# Fitting a minibinder to the helices of a methyl-accepting transducer domain

How do you hold on to a helical surface where small hydrocarbon side chains sit among polar and charged ones? Nonpolar groups gain from being covered, while polar groups give up water and need a partner in return. That was the problem posed by this site on a methyl-accepting transducer domain-containing protein from Rhodospirillales.

The target sequence was: MSSLPSSAPATRPGASSTRARALSLDEGAKALSTHCMGAFQAFQGLNQLAEDMRILSLNAELAAGRAGTAGVAVRALTQYTRQLVSQLNRLEQEMSALKIATNDLSDRTTKDLEALRQIRETAANDGYESSQRNEAEALASATALLGQMMDNARKLGGHAGRIRQVADQSNGIATNIAIEAAAAGRHESEFRTVSDTMKRYIEVLQSMVERANHAIRQADEMGQALTRRLAASA

The starting minibinder, 72 residues long, was: DEFEEYFKKFLELLRQLIKNGGNEEILKDIARLMLKVNNIRHRAYMFTIFAEVLGEEVVEKFIEVYKEEAKK

Modelled complex:
Amino acid sequence: MSSLPSSAPATRPGASSTRARALSLDEGAKALSTHCMGAFQAFQGLNQLAEDMRILSLNAELAAGRAGTAGVAVRALTQYTRQLVSQLNRLEQEMSALKIATNDLSDRTTKDLEALRQIRETAANDGYESSQRNEAEALASATALLGQMMDNARKLGGHAGRIRQVADQSNGIATNIAIEAAAAGRHESEFRTVSDTMKRYIEVLQSMVERANHAIRQADEMGQALTRRLAASA
Amino acid sequence: DEFEEYFKKFLELLRQLIKNGGNEEILKDIARLMLKVNNIRHRAYMFTIFAEVLGEEVVEKFIEVYKEEAKK
């Protein structure tokens, strides 16, 4: 007995129901993959943002150096900013590797679910024991691959959390630059512009994190639903 | 030590600012205190606490007060 009995005519024996608009396993796996890839796409442009922040901090350090005593605090703060930018570059590299691995898992999951569907469609033509062993193996493989894809989404969530920490620390530095600029005499406007520009970059970074976290939550919800459906069909 | 005394006074002024809703005279007192703190890491630590506790709108008001106090 399928979990979703079909009201359609020729596929009723051994087929799932299509009476409700429940997502098929194939549709659910595609949705999961879309949510996972959406999370990675939220960070599209992170390399360019990190480069923009690096150039800003370098130019600010040079300007602070030219300001002599008036620029000492700003110079120190911009040097710390460059350390934070290096963390963004490393996190981007780790996420790029994770994206490649997750794409591979998505492709393999699609193949396993297609294989499972084909096994179920031909079950009446095969010997009873052969069909049950093949179906169990395909189900276990698909379930394992979905679990791995969900694990990678959670790993991306960890990276997003670290990027949030960099954004928070960078925002604190930008605020400090704004305050130090107020006491920099004729250099105030230039140093304040550095702070304002940095905060704009940080807002973009925070938006990336928020979009990624939204997509990760959607992926986690879909993956759990799919895992429950696969477990129920065993 | 000298920073510990400045930090205790800073915390007291911060509590008074929270209680009294952004009083400009308290902001001036905080600005005068911060101008006496010569160690850059100590100032950054105190400014960071200030910003976390009071939020961006109060920080923008403080920046103008700090600028005026720095001229004196």

Every structure here was predicted, and every binding outcome was computed from those structures rather than measured.

The binder began with its third and fourth helices facing the target. From helix 3, Ile40 rested on the target's Val72 and Ala73, while Thr48 hydrogen-bonded to the target's Asn176. From helix 4, Ile63 lay against the target's Ala178 and Ile179. Each mutant was compared with the parent, meaning the best design up to that point.

## 1. R43M

When R43M was applied, contact with the target was predicted to weaken. In the parent, Arg43 on helix 3 formed a salt bridge with the target's Glu180. Methionine is long and flexible too, but it has no charge to offer a carboxylate. The mutant could not be placed reliably on the target, so the lost ion pair is only the likely explanation.

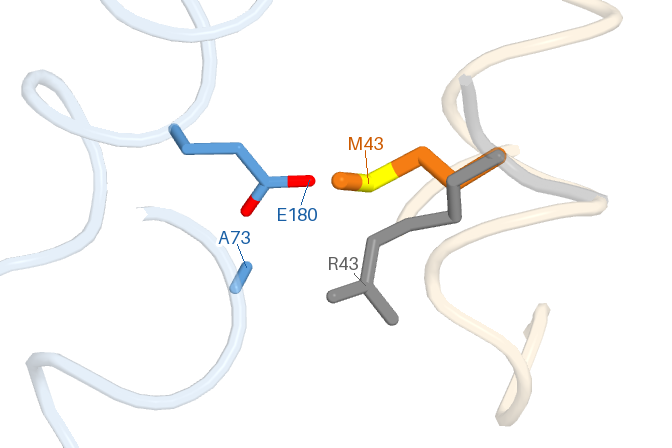
R43M overlaid on the parent's pose near target Ala73 and Glu180, with the old side chain gray, the new one orange and target residues blue. In every panel, a dashed line is a polar contact in that particular model; the text goes by what most predictions agree on, which may be fewer bonds.

## 2. Y66E

Under Y66E, predicted affinity fell sharply. The binder's Tyr66, on helix 4, had rested against the target's Ile179, and with glutamate no trustworthy complex emerged. An aromatic ring gives a branched hydrocarbon a broad face to lean on. A carboxylate presumably offered less cover and was costly to pull out of water.

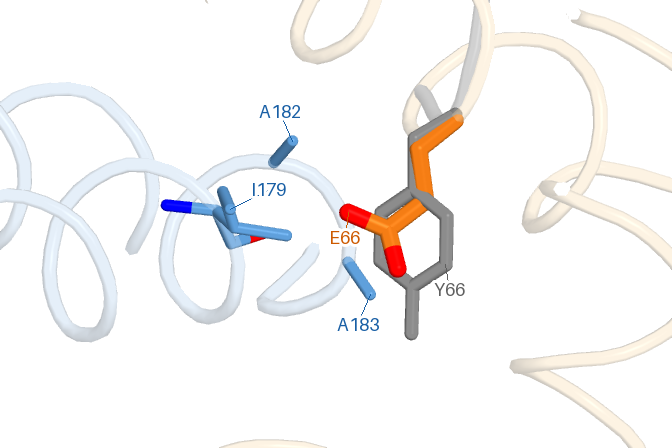
Y66E overlaid on the parent's pose, with target Ile179, Ala182 and Ala183.

## 3. A44M

For the binder in complex with the target, A44M was computed to reduce affinity. Ala44 on helix 3 only grazed the target's Asn176, which might look like room to grow. Yet the methionine mutant had no well-defined binding position. Perhaps alanine's small size was what let the helices approach.

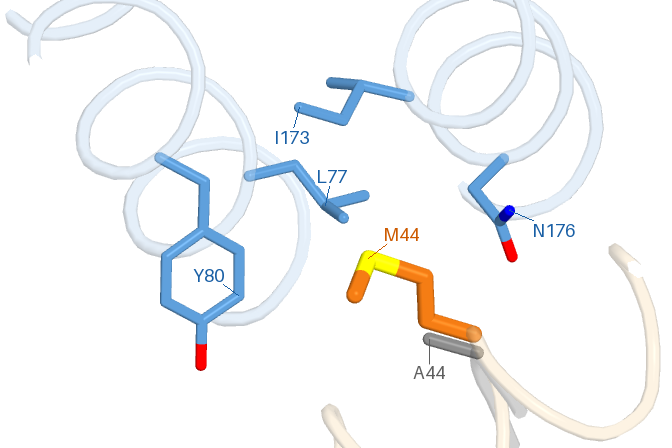
A44M, with target Leu77, Tyr80, Ile173 and Asn176.

## 4. R43N

With R43N applied, the modelled interaction weakened greatly. The binder again gave up the arginine that paired with the target's Glu180, and again its placement was uncertain. Asparagine is polar, but short and neutral. Taken with methionine, it suggested that neither length nor polarity alone could stand in for a long, positively charged side chain.

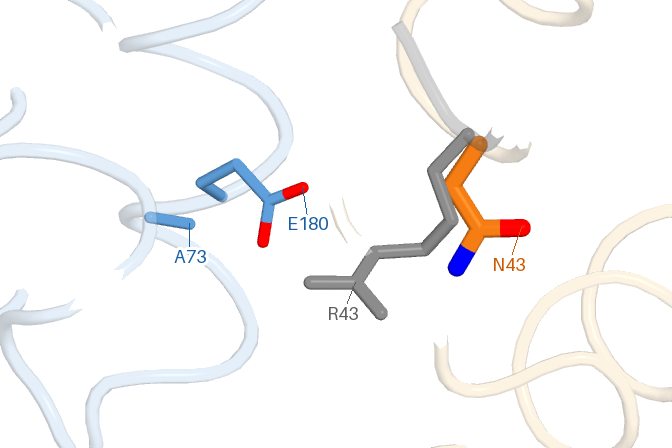
R43N overlaid on the parent's pose, with target Ala73 and Glu180.

## 5. K67F

Under K67F, computed affinity dropped steeply. Lys67 on the binder's helix 4 had done two jobs, packing against the target's Ala182 and Glu188 and forming a salt bridge with that glutamate. Phenylalanine gave no dependable arrangement to inspect. Its rigid ring could supply nonpolar surface, but probably could not make up for the missing charge.

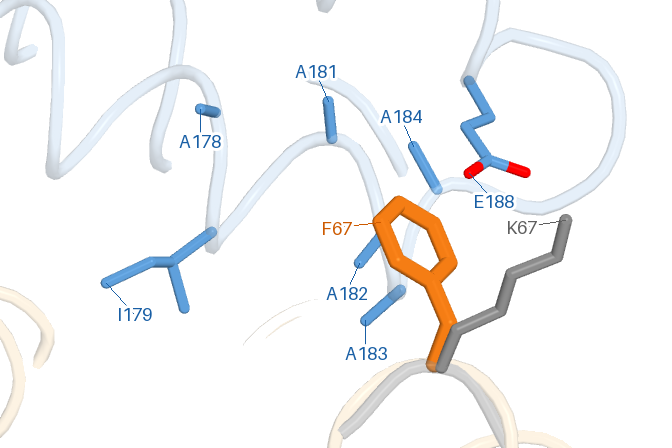
K67F overlaid on the parent's pose, with target Ala178, Ile179, Ala181, Ala182, Ala183, Ala184 and Glu188.

## 6. E60P

E60P was predicted to be an affinity-reducing replacement. Glu60 on the binder's helix 4 had formed a salt bridge with the target's Arg192, and the mutant's position was left in doubt. Proline removes the negative charge and also lacks the backbone NH used in helical hydrogen bonding. Either could have mattered, and this mutant could not separate them.

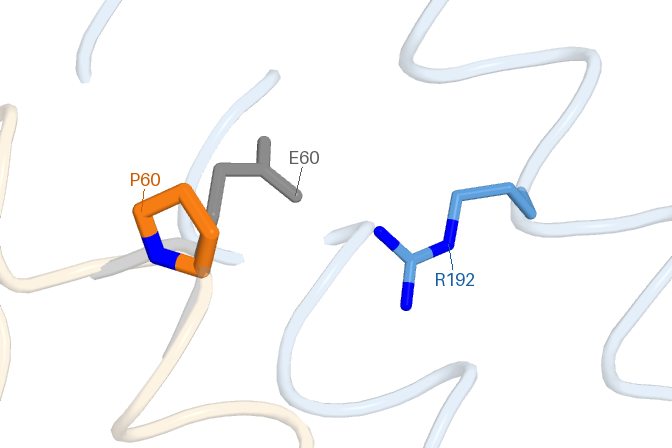
E60P, with target Arg192.

## 7. A44E

When A44E was applied, contact with the target was expected to weaken severely. Where the binder's alanine had brushed the target's Asn176, glutamate yielded no credible complex. Both replacements here added bulk, so crowding was a plausible common cause. Bringing an acid near the target's Glu180 may explain why this one fared worse than methionine.

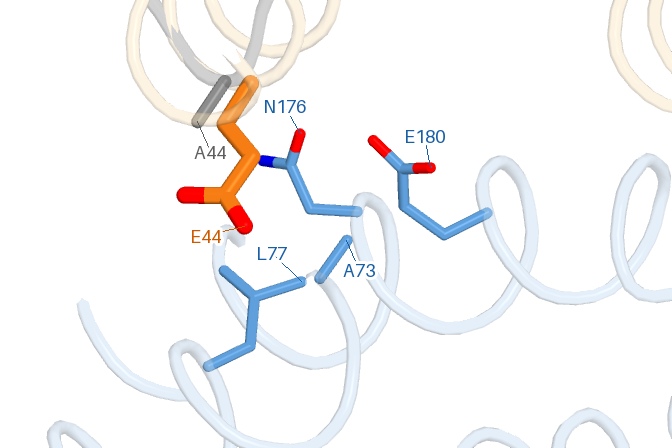
A44E overlaid on the parent's pose, with target Ala73, Leu77, Asn176 and Glu180.

## 8. F62E

Under F62E, modelled affinity went down heavily. Phe62 on the binder's helix 4 made only glancing contact with the target's Ile179, and the mutant could not be positioned with confidence. So light a contact hardly explained so large a loss. The ring may also have supported the binder's own helix packing.

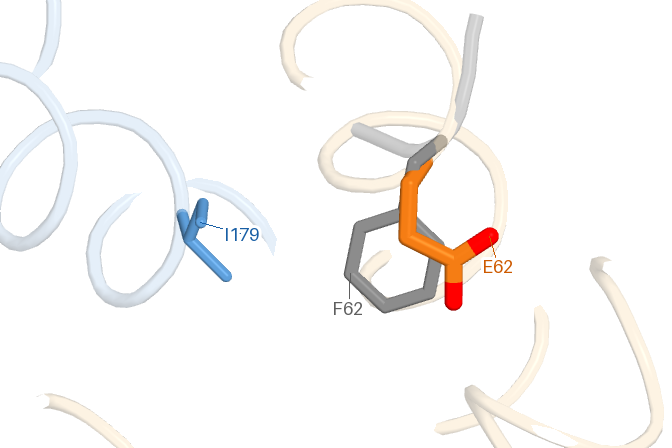
F62E overlaid on the parent's pose, with target Ile179.

## 9. F62K

In the modelled complex, F62K was a strongly affinity-reducing replacement. Lysine took the place of the same binder ring beside the target's Ile179, and the binding geometry was again unresolved. Since both signs of charge fared badly, the likelier trouble was losing the ring or putting any charge in a nonpolar setting.

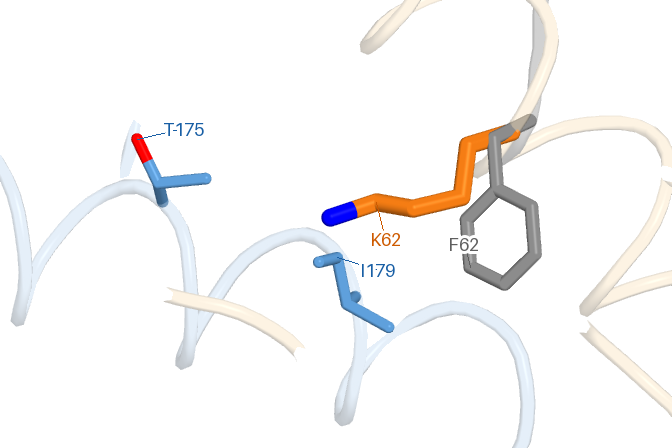
F62K overlaid on the parent's pose, with target Thr175 and Ile179.

## 10. F47H

When F47H was applied, contact with the target was predicted to strengthen. Phe47 on helix 3 had packed against the target's Asn176 and Ile179. Histidine kept that packing, extended it to the target's Glu180 and added a hydrogen bond to Asn176. Elsewhere, the binder's Arg41 gained a hydrogen bond to the target's Tyr80, and its Tyr66 reached the target's Ala183.

Why might that help? An imidazole is flat enough to cover hydrocarbon, yet its nitrogens can engage polar neighbors, which seemed to suit this mixed patch. This mutant became the parent.

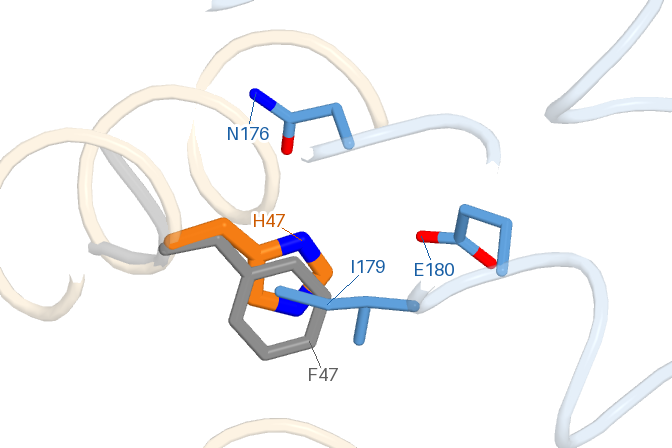
F47H, with target Asn176, Ile179 and Glu180.

## 11. A70M

Under A70M, predicted affinity declined sharply from that of the new parent. Ala70 on the binder's helix 4 had sat against the target's Ala183, and methionine left the complex poorly defined. Contact between alanines implies a close approach, so a long side chain probably had nowhere to go.

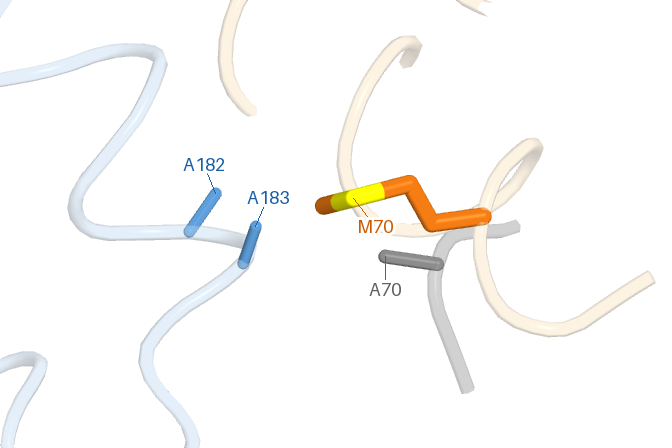
A70M, with target Ala182 and Ala183.

## 12. A70P

For the bound design, A70P was computed to reduce affinity greatly. No reliable placement succeeded the parent's contact between binder Ala70 and target Ala183. Proline is compact, but this late in a helix it interrupts backbone hydrogen bonding, and it may have distorted the stretch facing the target.

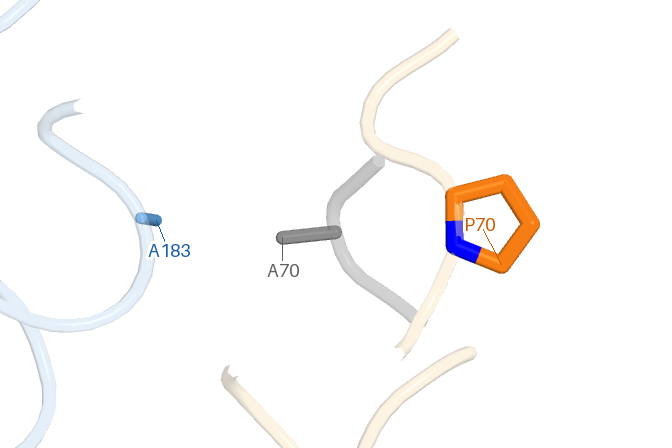
A70P, with target Ala183.

## 13. K67R

With K67R applied, the predicted interaction grew stronger. Like lysine, the binder's Arg67 packed against the target's Ala182 and Glu188 and formed a salt bridge with Glu188. The binder's neighboring Tyr66 also picked up contact with the target's Ala182.

Position 67 kept the same partners, so they alone did not explain the gain. Unlike phenylalanine, arginine preserved the charge, and its broad guanidinium group may have met the carboxylate more favorably than lysine's amine. K67R was carried forward with F47H.

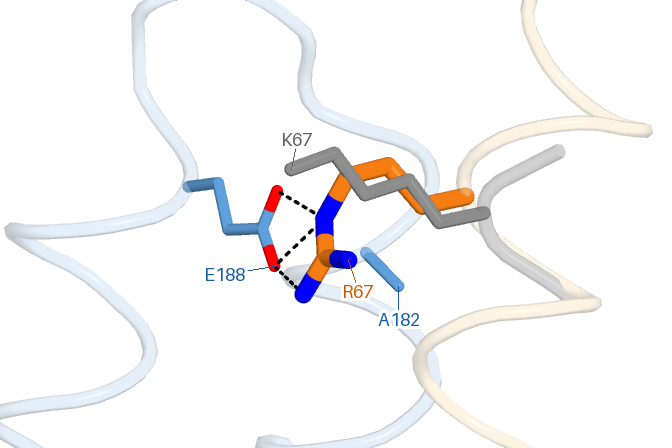
K67R, with target Ala182 and Glu188.

## 14. F62Y

Under F62Y, computed affinity went up. Where phenylalanine had just skimmed the target's Ile179, the binder's Tyr62 packed against it, and the backbone of binder Ala44 gained a hydrogen bond to the target's Asn176. There were costs: the binder's Arg41 lost its hydrogen bond to the target's Tyr80, and its His47 lost both hydrogen bonding and packing with Asn176.

Tyrosine retained the uncharged ring that glutamate and lysine had removed, and its slightly larger shape may have reseated the interface. Notice that the prediction improved even as earlier hydrogen bonds disappeared. This mutant became the parent.

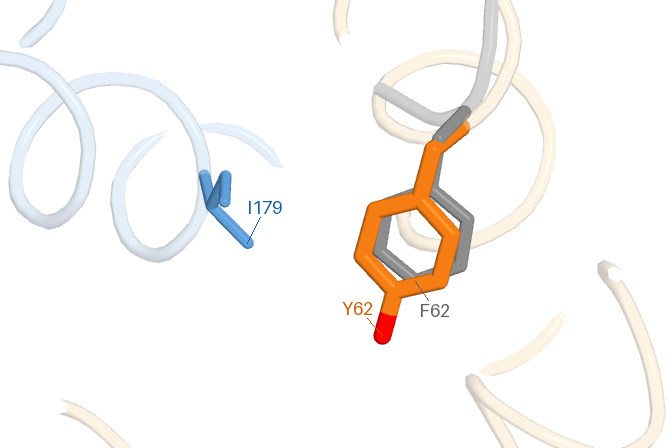
F62Y, with target Ile179.

## 15. A70S

For the binder on its target, A70S was predicted to be roughly affinity-neutral. The binder's Ser70 rested against the target's Ala183 just as alanine had. Set beside methionine and proline, this suggested that a small residue with an ordinary backbone was enough, and that a hydroxyl was tolerated. The parent kept its alanine.

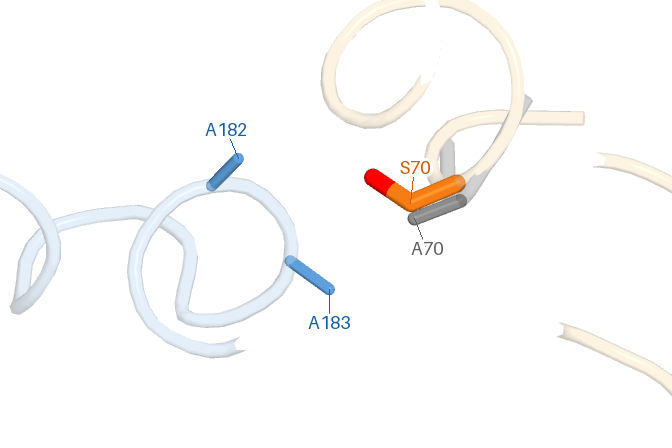
A70S, with target Ala182 and Ala183.

## What the predictions favored

The best design combined F47H, K67R and F62Y. It was predicted to bind far better than the start, with a confidently modelled interface.

Its sequence was: DEFEEYFKKFLELLRQLIKNGGNEEILKDIARLMLKVNNIRHRAYMHTIFAEVLGEEVVEKYIEVYREEAKK

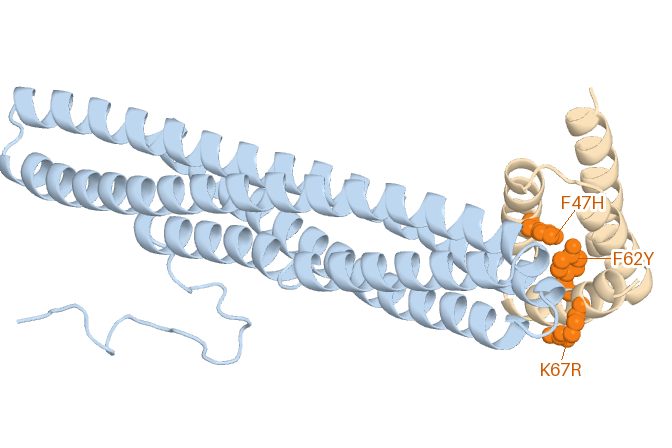
The final complex, with the target pale blue, the binder pale orange and side chains that differ from the start as orange spheres.

At the center, the predictions favored covering the target's Ile179 with rings and hydrocarbon, supplied by the binder's His47, Tyr62, Ile63 and Tyr66. Beside it, the target's Asn176 formed hydrogen bonds with the binder's Thr48 and Ala44 backbone. The binder's Ile40 covered target Val72, Ala73 and Ala76, and its Arg41 lay against target Tyr80, although positions 40, 41, 48 and 63 were never varied.

Around that center, the models favored complementary charges: binder Arg43 for target Glu180, binder Arg67 for target Glu188, and binder Glu60 for target Arg192, the last tested only with proline. They also favored small binder residues at the close approaches, with alanine at 44 and alanine or serine at 70.

What they disfavored was removing those ion pairs, trading the binder's rings at 62 or 66 for charged side chains, adding bulk at 44 or 70, and placing proline at 60 or 70 in helix 4.